Engineer: The target is the citrate lyase acyl carrier protein from an unclassified Desulfovibrio, possibly just one domain of it: MHLSKIGEAGSAERGDILVTVTPAQEAGIQVELTGKPVILKQFGRQIKELIAETAAKSGVQHALISAKDGGALDCTIKARVRAAIQRAV

The starting binder is an antibody Fv, numbered sequentially along each chain: VH: EVQLQQSGPELVKPGASVKISCKASGYTLTSRDFNWVKQSHGKSLEWIGDIYEYFGETSYNQKFKARATLTVDKSSSTAYMELRSLTSEDSAVYYCVKEYRESRGGYYSNVWGTGTTVTVSS VL: DIVMTQSPASLAVSLGQRATISCRASKSLNLLGQSFLHWYQQKPGQPPKLLIYLASNLHSGVPVRFSGSGSGTDFTLNIHPVEEEDVATYYCQHDYDVPYTFGSGTKLEIK

Folding the sequences together gives this model.
């Protein structure tokens, strides 16, 4: 899949996640996650994996994905990642 | 169901190193951490550290950090723990533990490996 | 490090009676309305087996005679009614923060 621009979906509001997909030159999907420190300490690794896997399954091979977590459920995280990717094509 | 098969027992001399393998097999919904736990004389349990399979990111108990190295081979779902500069106090059973938790809590599960007995003897 | 204080060290209980095992953490284990405290059973020659997760949730395949309660710093594992197959050592463990630490164990015997 080819990414040609920045795509964004969601919000940082309670129960949501703001996802920003930026095309990258370097191989792989890099995930930068921000949110409440106590939540990231406990769940940050698996939230980042969920984001990276969702992007990879959508065919992304080169991207920087920045996410601001507002407490989103896994299904919301997946939906926002897919939407942000589509908006980056 | 996930099963964790560990490498066989090790008999080593003081000052040596040991590298223990832990191969995950069976159905897995998601990969999470491989943890390593030491159990001395069938009693006290000590957490050594973890490695997050997807990113290769590690955390260590400071007690072991200078002597332990955790790695993972994602293609074979095999985790490794190397422990260096062994003394008689390192004689123990070492377990790998693969855990799963939901991103917001509410569910947690884990599976323990078969255990690897390390005996440090002159 | 969070210290996990487990009591008693050993416990002898008649068949059919209640066994009560206590675990205290040196710091609150609460996050998101959940306590990051787990209970394990270990029989001789076997690895530990998860019984109760997040203080009070029964892990799959564990008999309902096991139950966990408590929050924050004070936790209890109950076994009622106690059966012969429950002879084992029981451990509490937190995964709230690094390093994860375990209680020293409670050996349950039938008297």
């Amino acid at each position: 899949m080819h990414l040609s621009k920045i795509g964004e979906a969601g919000s940082a509001e309670r129960g949501d996640i703001l996802v920003t997909v930026t095309p990258a030159q370097e191989a792989g999907i890099q995930v930068e996650l921000t949110g409440k420190p106590v939540i990231l300490k406990q769940f940050g690794r698996q939230i980042k994996e969920l984001i990276a896997e969702t992007a990879a399954k959508s065919g992304v091979q080169h991207a920087l994905i920045s996410a601001k977590d507002g407490g989103a459920l896994d299904c919301t995280i997946k939906a926002r990642v897919r939407a942000a990717i589509q908006r980056a094509v | 169901e996930v099963q964790l098969q560990q490498s066989g027992p090790e008999l080593v001399k003081p000052g040596a190193s040991v590298k223990i393998s832990c191969k995950a097999s069976g159905y897995t919904l998601t990969s999470r951490d491989f943890n390593w736990v030491k159990q001395s004389h069938g009693k006290s349990l000590e957490w050594i550290g973890d490695i997050y399979e997807y990113f290769g990111e590690t955390s260590y108990n400071q007690k072991f950090k200078a002597r332990a190295t955790l790695t993972v081979d994602k293609s074979s779902s095999t985790a490794y723990m190397e422990l260096r500069s062994l003394t008689s106090e390192d004689s123990a059973v070492y377990y790998c533990v693969k855990e799963y938790r939901e991103s917001r809590g509410g569910y947690y599960s884990n599976v323990w490996g078969t255990g690897t007995t390390v005996t440090v003897s002159s | 490090d969070i210290v996990m204080t487990q009591s008693p060290a050993s416990l002898a209980v008649s068949l059919g009676q209640r066994a009560t095992i206590s675990c205290r953490a040196s710091k609150s284990l609460n996050l998101l309305g959940q306590s990051f405290l787990h209970w394990y059973q270990q029989k001789p020659g076997q690895p530990p087996k998860l019984l109760i997760y997040l203080a009070s949730n029964l892990h799959s395949g564990v008999p309902v005679r096991f139950s966990g309660s408590g929050s924050g710093t004070d936790f209890t594992l109950n076994i009622h009614p106690v059966e012969e197959e429950d002879v084992a050592t029981y451990y509490c463990q937190h995964d709230y923060d690094v390093p994860y630490t375990f209680g020293s164990g409670t050996k349950l015997e039938i008297k």

How does it sit?

Analyst: Every structure and outcome here is a model's prediction, with nothing measured. The Fv lies along a helical face of the target. Heavy Asp33, Asp50 and Glu57 form salt bridges with target Arg45, while heavy Tyr52, Tyr54 and Phe55 cover the stretch from there to target Glu53. Heavy CDR-H3 reaches target Gln46, Asp69 and Asp74. Light Leu31, Leu32 and Phe36 rest around target Ile39, Gln42 and Phe43.

Engineer: After heavy Y54F, does the binder attach better?

Analyst: No, it is predicted to attach less well. The CDR-H2 ring still lies against target Glu49, Ala52 and Glu53, but without its hydroxyl it cannot hydrogen bond to Glu53. That probably matters in this pose.

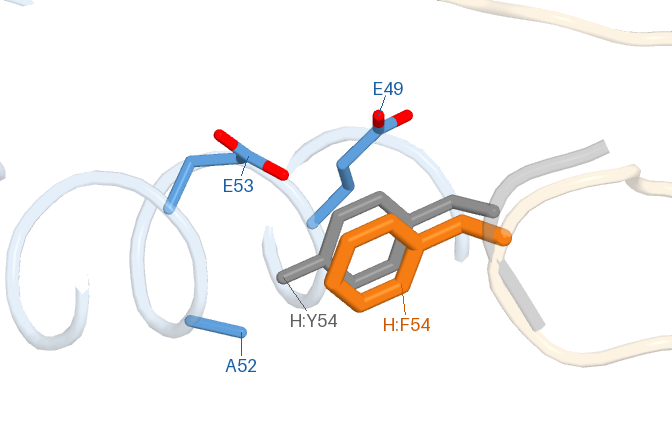
Heavy Y54F beside target Glu49, Ala52 and Glu53, with the old side chain gray, the new one orange and target residues blue. Throughout, dashed lines are the polar contacts of just the one model drawn; the text follows the consensus of the predictions, so the two can differ.

Engineer: What do heavy Y52D and light D97Q do to the interaction?

Analyst: They are predicted to loosen it. Heavy Tyr52 hydrogen bonds to target Glu49, whereas aspartate puts a negative charge beside it and loses touch with target Gln46. In CDR-L3, glutamine gives up the salt bridge to target Lys41. Either loss could be responsible.

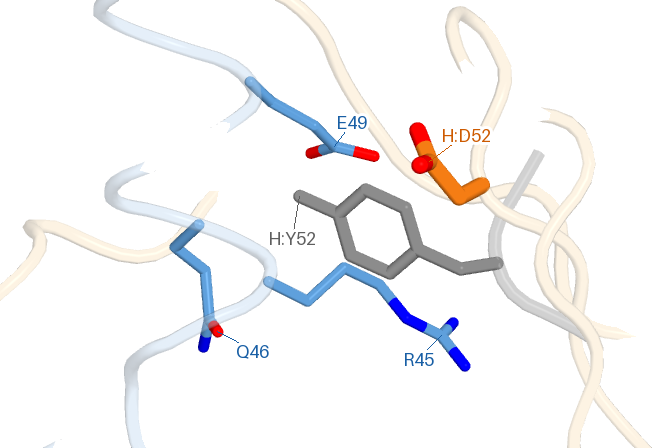
Heavy Y52D with target Arg45, Gln46 and Glu49.

Engineer: Is heavy Y54S with light L32M favourable for binding?

Analyst: No, the prediction is strongly unfavourable. Serine removes the ring lying on the target helix, and methionine replaces a branched leucine against target Ile39 and Phe43. The variant has no reliable placement, so its contacts cannot explain the drop.

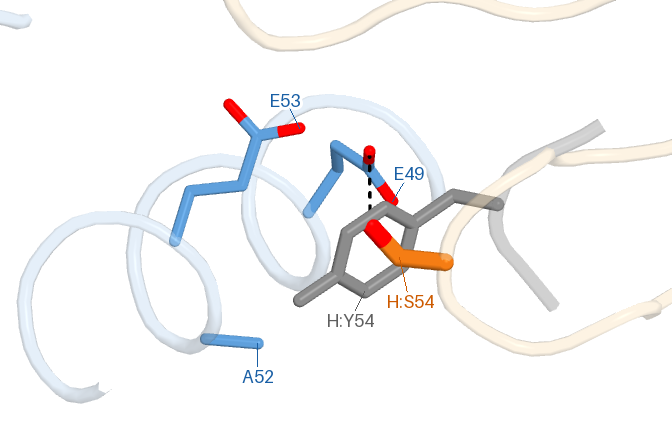
Heavy Y54S with target Glu49, Ala52 and Glu53.

Engineer: Does it attach better with heavy Y52R and S103L?

Analyst: No, predicted attachment is about as before. Arginine forms a salt bridge with target Glu49 but sits near positive target Arg45. Leucine trades serine's hydrogen bond to target Asp74 for wider packing that includes target Phe43 and Ile47. Gains and losses may cancel.

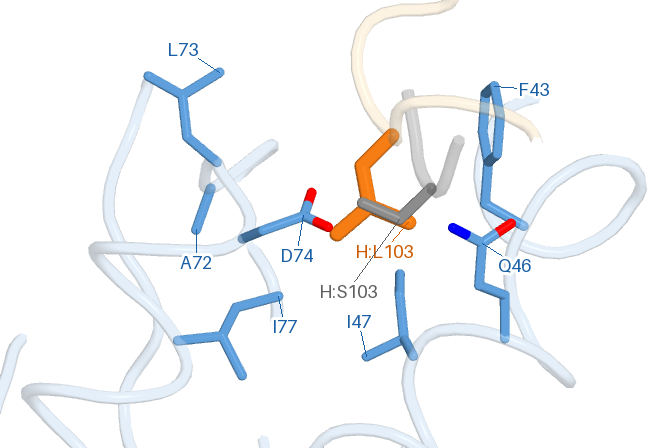
Heavy S103L with target Phe43, Gln46, Ile47 and Asp74.

Engineer: What is the effect of heavy Y52I with light L32F?

Analyst: The modelled interaction loosens sharply. Isoleucine cannot make tyrosine's hydrogen bond to target Glu49, and phenylalanine needs more room than leucine beside target Phe43. Those are only possible causes, since no dependable pose emerges.

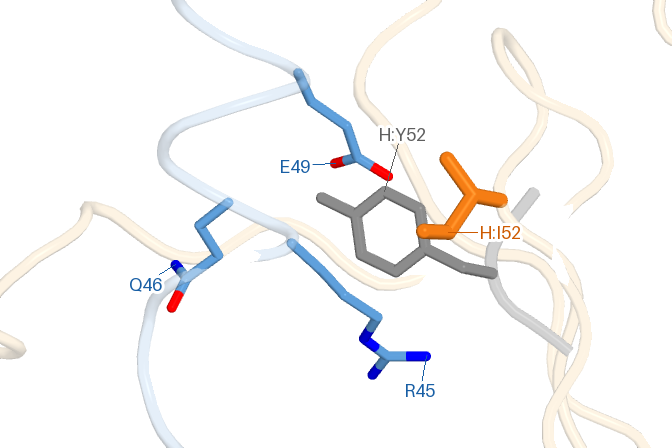
Heavy Y52I with target Arg45, Gln46 and Glu49.

Engineer: Are heavy E102L and G105Q favourable?

Analyst: They are predicted to be neutral. In CDR-H3, the backbone hydrogen bond from position 102 to target Gln46 fades, and the glutamine finds no lasting partner. Heavy Arg104 gains packing on target Phe43, which may compensate.

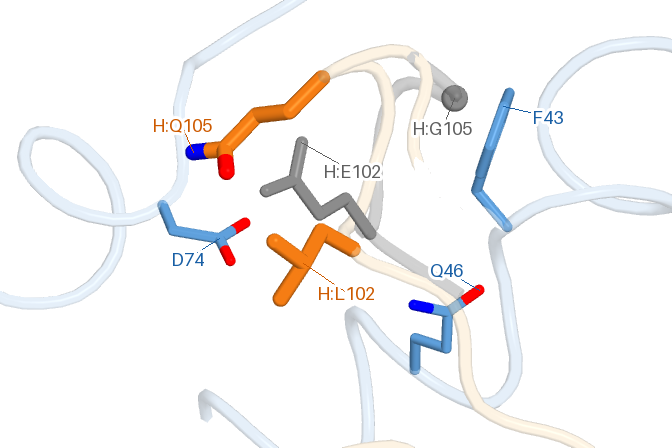
Heavy E102L and G105Q with target Phe43, Gln46 and Asp74.

Engineer: After heavy R101G, does the binder attach better?

Analyst: Yes, it is predicted to attach far better, and this becomes the baseline. Glycine gives up arginine's packing on target Gln46 but keeps the backbone hydrogen bond. The binder then resettles: the backbones of heavy Glu53 and Tyr54 bond to target Glu49, and heavy Arg32 leaves its salt bridge with Glu49 and bonds to Gln46. Heavy Asp33 also loses its bridge to target Arg45. Removing bulk, or adding flexibility, probably allows a better overall fit.

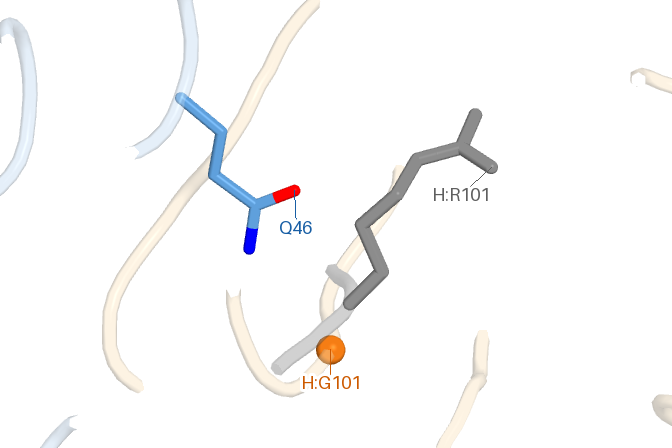
Heavy R101G near target Gln46, with the old binder laid onto the new pose.

Engineer: What does heavy S103T do to the interaction?

Analyst: Nothing notable; it is predicted to hold. Threonine keeps a hydroxyl, and with it serine's side-chain and backbone hydrogen bonds to target Asp74. Its extra methyl seems to fit without adding much.

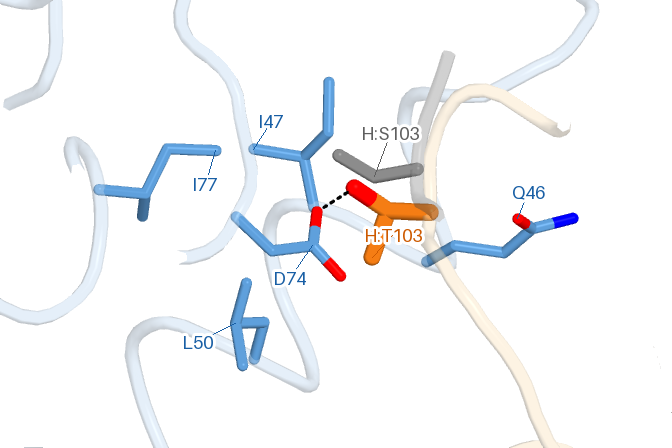
Heavy S103T with target Gln46, Ile47 and Asp74.

Engineer: Is heavy Y54F with light Q34M favourable?

Analyst: Yes, it is predicted to be favourable, and both substitutions join the baseline. In this pose heavy Tyr54 no longer hydrogen bonds to target Glu53, which may explain why its hydroxyl is now dispensable. Phenylalanine keeps the backbone bond to target Glu49 and shifts from target Ile29 and Ala52 to Ala52, Glu53 and Ala56. Light position 34 has no persistent contact either way, but an indirect contribution cannot be excluded.

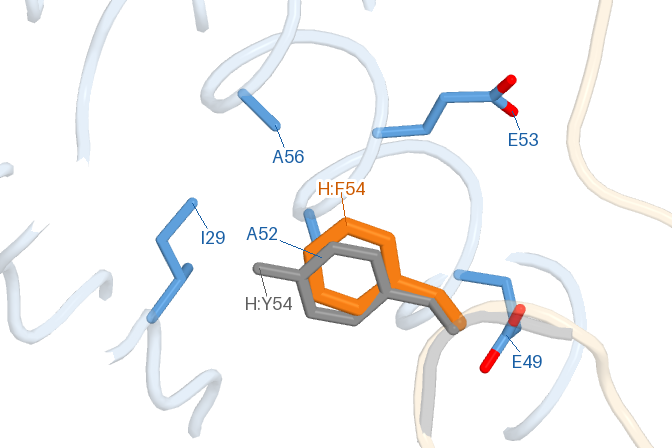
Heavy Y54F with target Ile29, Glu49, Ala52, Glu53 and Ala56.

Engineer: Does it attach better with heavy T30V and S31K?

Analyst: No, it is predicted to attach far less well. In CDR-H1, valine only grazes the target, as threonine does, while the backbone bond from position 31 moves from target Glu53 to Glu49. Heavy Glu53 and Phe54 lose their own backbone bonds to Glu49, a plausible source of the damage. Lysine gains no salt bridge despite the nearby acids.

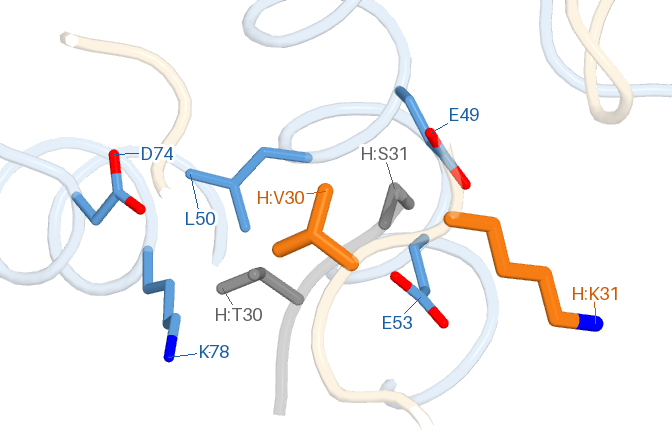
Heavy T30V and S31K with target Glu49, Leu50 and Glu53.

Engineer: What do heavy S31T and E102D do?

Analyst: The modelled interaction holds. Threonine adds a side-chain hydrogen bond to target Glu53. Aspartate, like glutamate, bonds to the backbone of target Asp74 while sitting near its negative charge. Heavy Gly101 and Ser103 lose backbone bonds, perhaps offsetting the gain.

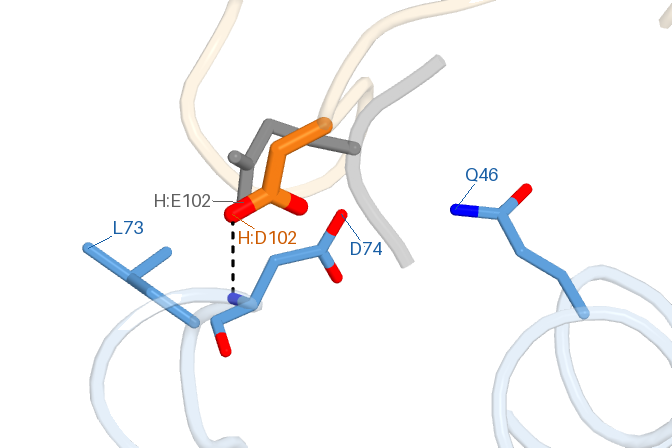
Heavy E102D with target Gln46, Leu73 and Asp74.

Engineer: Is heavy R104Y with light L31M favourable?

Analyst: It is neither favourable nor harmful in the prediction. Tyrosine keeps arginine's packing on target Gly71 and Ala72, reaches target Ile39 and Phe43, and hydrogen bonds to target Asp69. Methionine covers target Val38 and Gln42 as leucine does. Heavy Glu102 loses its bond to target Asp74, and the added contacts bring no net benefit.

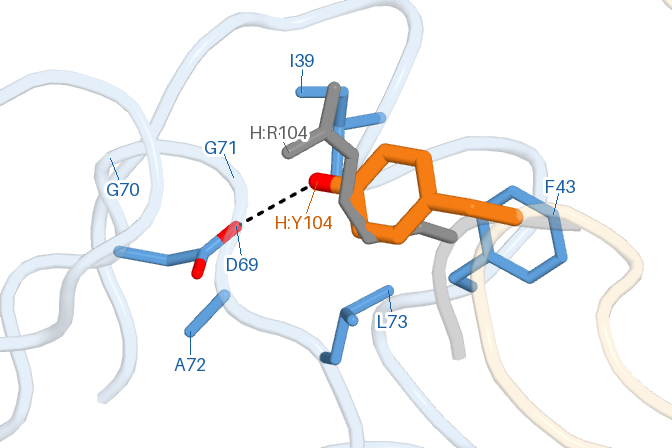
Heavy R104Y with target Ile39, Phe43, Asp69, Gly71 and Ala72.

Engineer: After heavy E102P and R104Y, does it attach better?

Analyst: No, predicted attachment is much weaker. Tyrosine sits much as in the previous variant, so suspicion falls on proline, which loses glutamate's contacts with target Asp74. Since leucine was tolerated here in the earlier pose, proline's rigid backbone may be the trouble, though it is not tested alone.

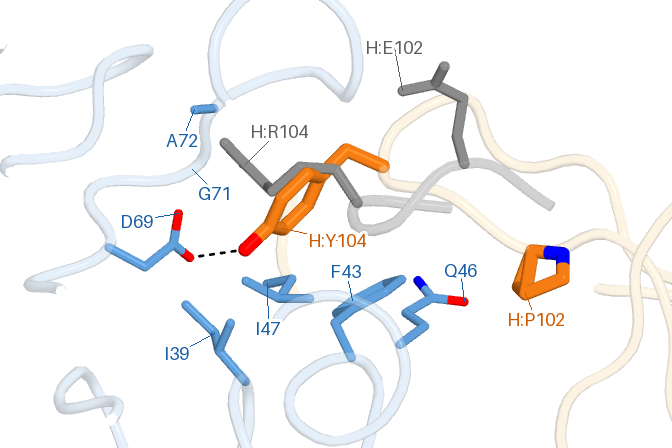
Heavy R104Y and E102P with target Ile39, Phe43, Gln46 and Asp69.

Engineer: What do heavy E57D and light D97T do to the interaction?

Analyst: They are predicted to loosen it greatly. In the baseline, heavy Glu57 lies against target Arg45 and pairs with target Lys48, while light Asp97 only brushes target Lys41. The shorter aspartate might not reach Lys48, but the variant's placement is too uncertain to tell.

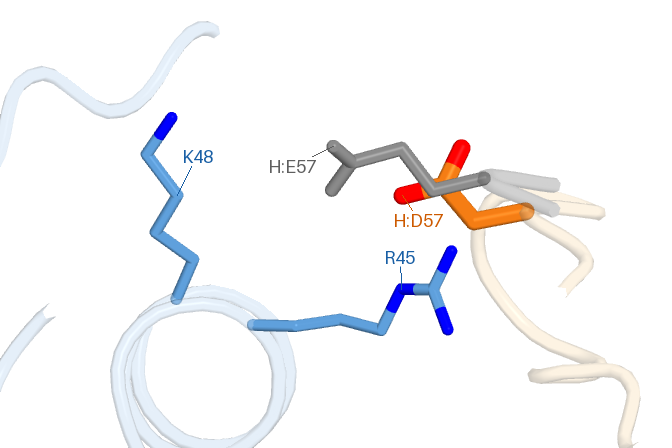
Heavy E57D with target Arg45 and Lys48.

Engineer: Are light D95G and Y96R favourable?

Analyst: Yes, the prediction is favourable, and both enter the baseline. The old CDR-L3 residues hardly reach target Gln42. Now glycine's backbone and arginine both hydrogen bond to it, which suits a polar amide. Heavy Tyr52 also gains a bond to target Gln46 as heavy Gly101 loses its own. The credit belongs to the pair.

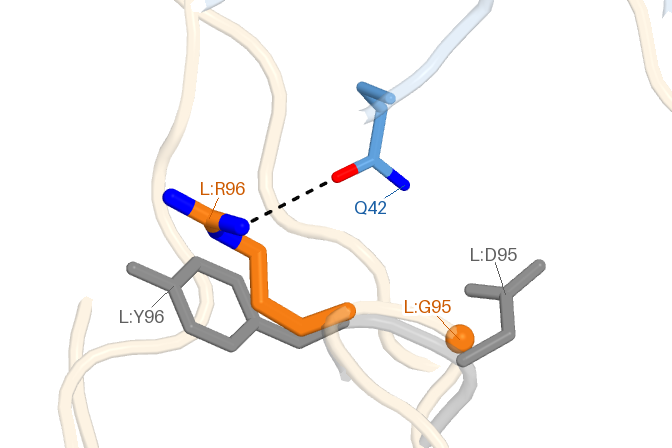
Light D95G and Y96R with target Gln42.

Engineer: Does it attach better with light L32M and R96S?

Analyst: No, it is expected to attach less well. Methionine keeps leucine's contact with target Ile39 but loses Phe43, and the short serine loses arginine's hydrogen bond to target Gln42. Either could contribute.

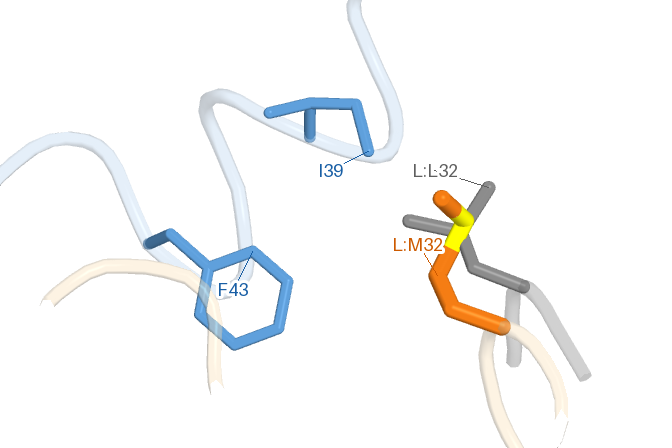
Light L32M with target Ile39 and Phe43.

Engineer: What is the effect of heavy R32L with light R96F?

Analyst: The predicted interaction loosens severely. One arginine lies against target Gln46 and the other bonds to target Gln42, and neither replacement side chain can hydrogen bond. With no trustworthy pose, the cause stays uncertain.

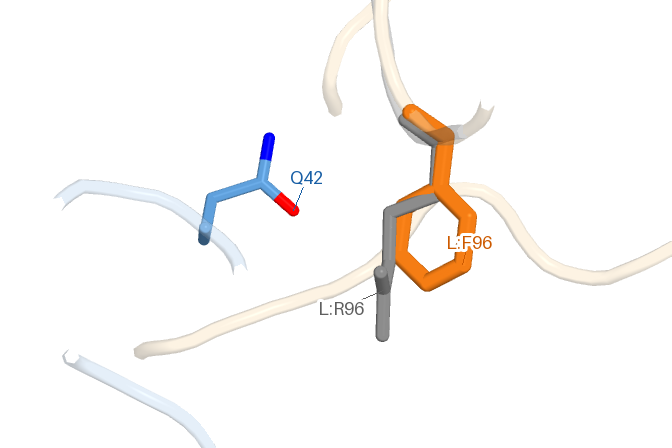
Light R96F near target Gln42, with the variant laid onto the earlier design's pose.

Engineer: Is heavy G101H favourable?

Analyst: No, it is predicted to be unfavourable. Histidine adds packing on target Phe43 and Gln46, but heavy Tyr52 loses its bond to Gln46 and heavy Ser103 its packing there. As with arginine, bulk here seems to cost the neighbours more than it contributes.

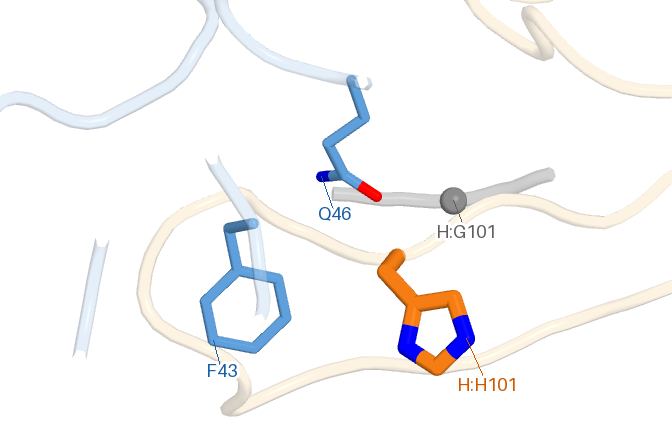
Heavy G101H with target Phe43 and Gln46.

Engineer: Which design is best overall?

Analyst: The one carrying heavy Y54F and R101G with light Q34M, D95G and Y96R. It is predicted to bind far better than the start, with a confidently modelled interface.

Its sequence is: VH: EVQLQQSGPELVKPGASVKISCKASGYTLTSRDFNWVKQSHGKSLEWIGDIYEFFGETSYNQKFKARATLTVDKSSSTAYMELRSLTSEDSAVYYCVKEYGESRGGYYSNVWGTGTTVTVSS VL: DIVMTQSPASLAVSLGQRATISCRASKSLNLLGMSFLHWYQQKPGQPPKLLIYLASNLHSGVPVRFSGSGSGTDFTLNIHPVEEEDVATYYCQHGRDVPYTFGSGTKLEIK

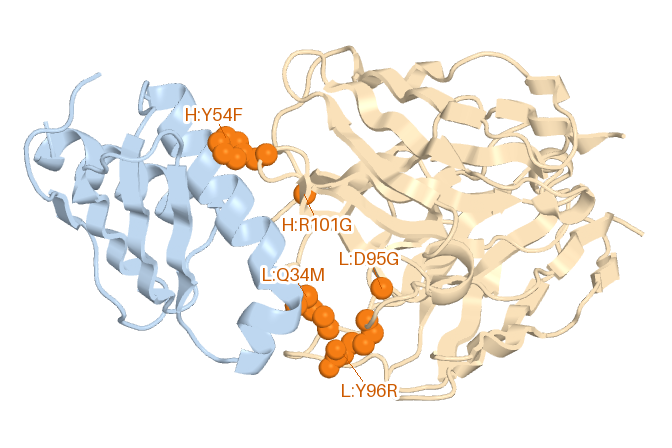
The whole final complex, with the target pale blue, the binder pale orange and side chains that differ from the start as orange spheres.

Engineer: So what does this target want from a binder?

Analyst: The predictions favour glycine at heavy 101, the clearest single gain, apparently leaving room around target Gln46. Along the helix they favour aromatic rings at heavy 52, 54 and 55, with the CDR-H2 backbone bonding to target Glu49. Whether heavy 54 needs a hydroxyl appears to depend on the pose. Target Arg45 is met by acidic heavy Asp50 and Glu57 and by heavy Ser59.

Serine or threonine at heavy 103 suits target Asp74, and arginine or tyrosine at heavy 104 can reach target Asp69. On the light chain, the predictions favour hydrophobic Leu31, Leu32 and Phe36 around target Val38, Ile39 and Phe43, with Gly95 and Arg96 bonding to target Gln42.

They argue against bulk at heavy 101. Less certainly, because these come in pairs, they discourage proline at heavy 102, an acid at heavy 52, shortening heavy Glu57, replacing light Leu32 or Arg96, and CDR-H1 substitutions that disturb the backbone bonds to target Glu49.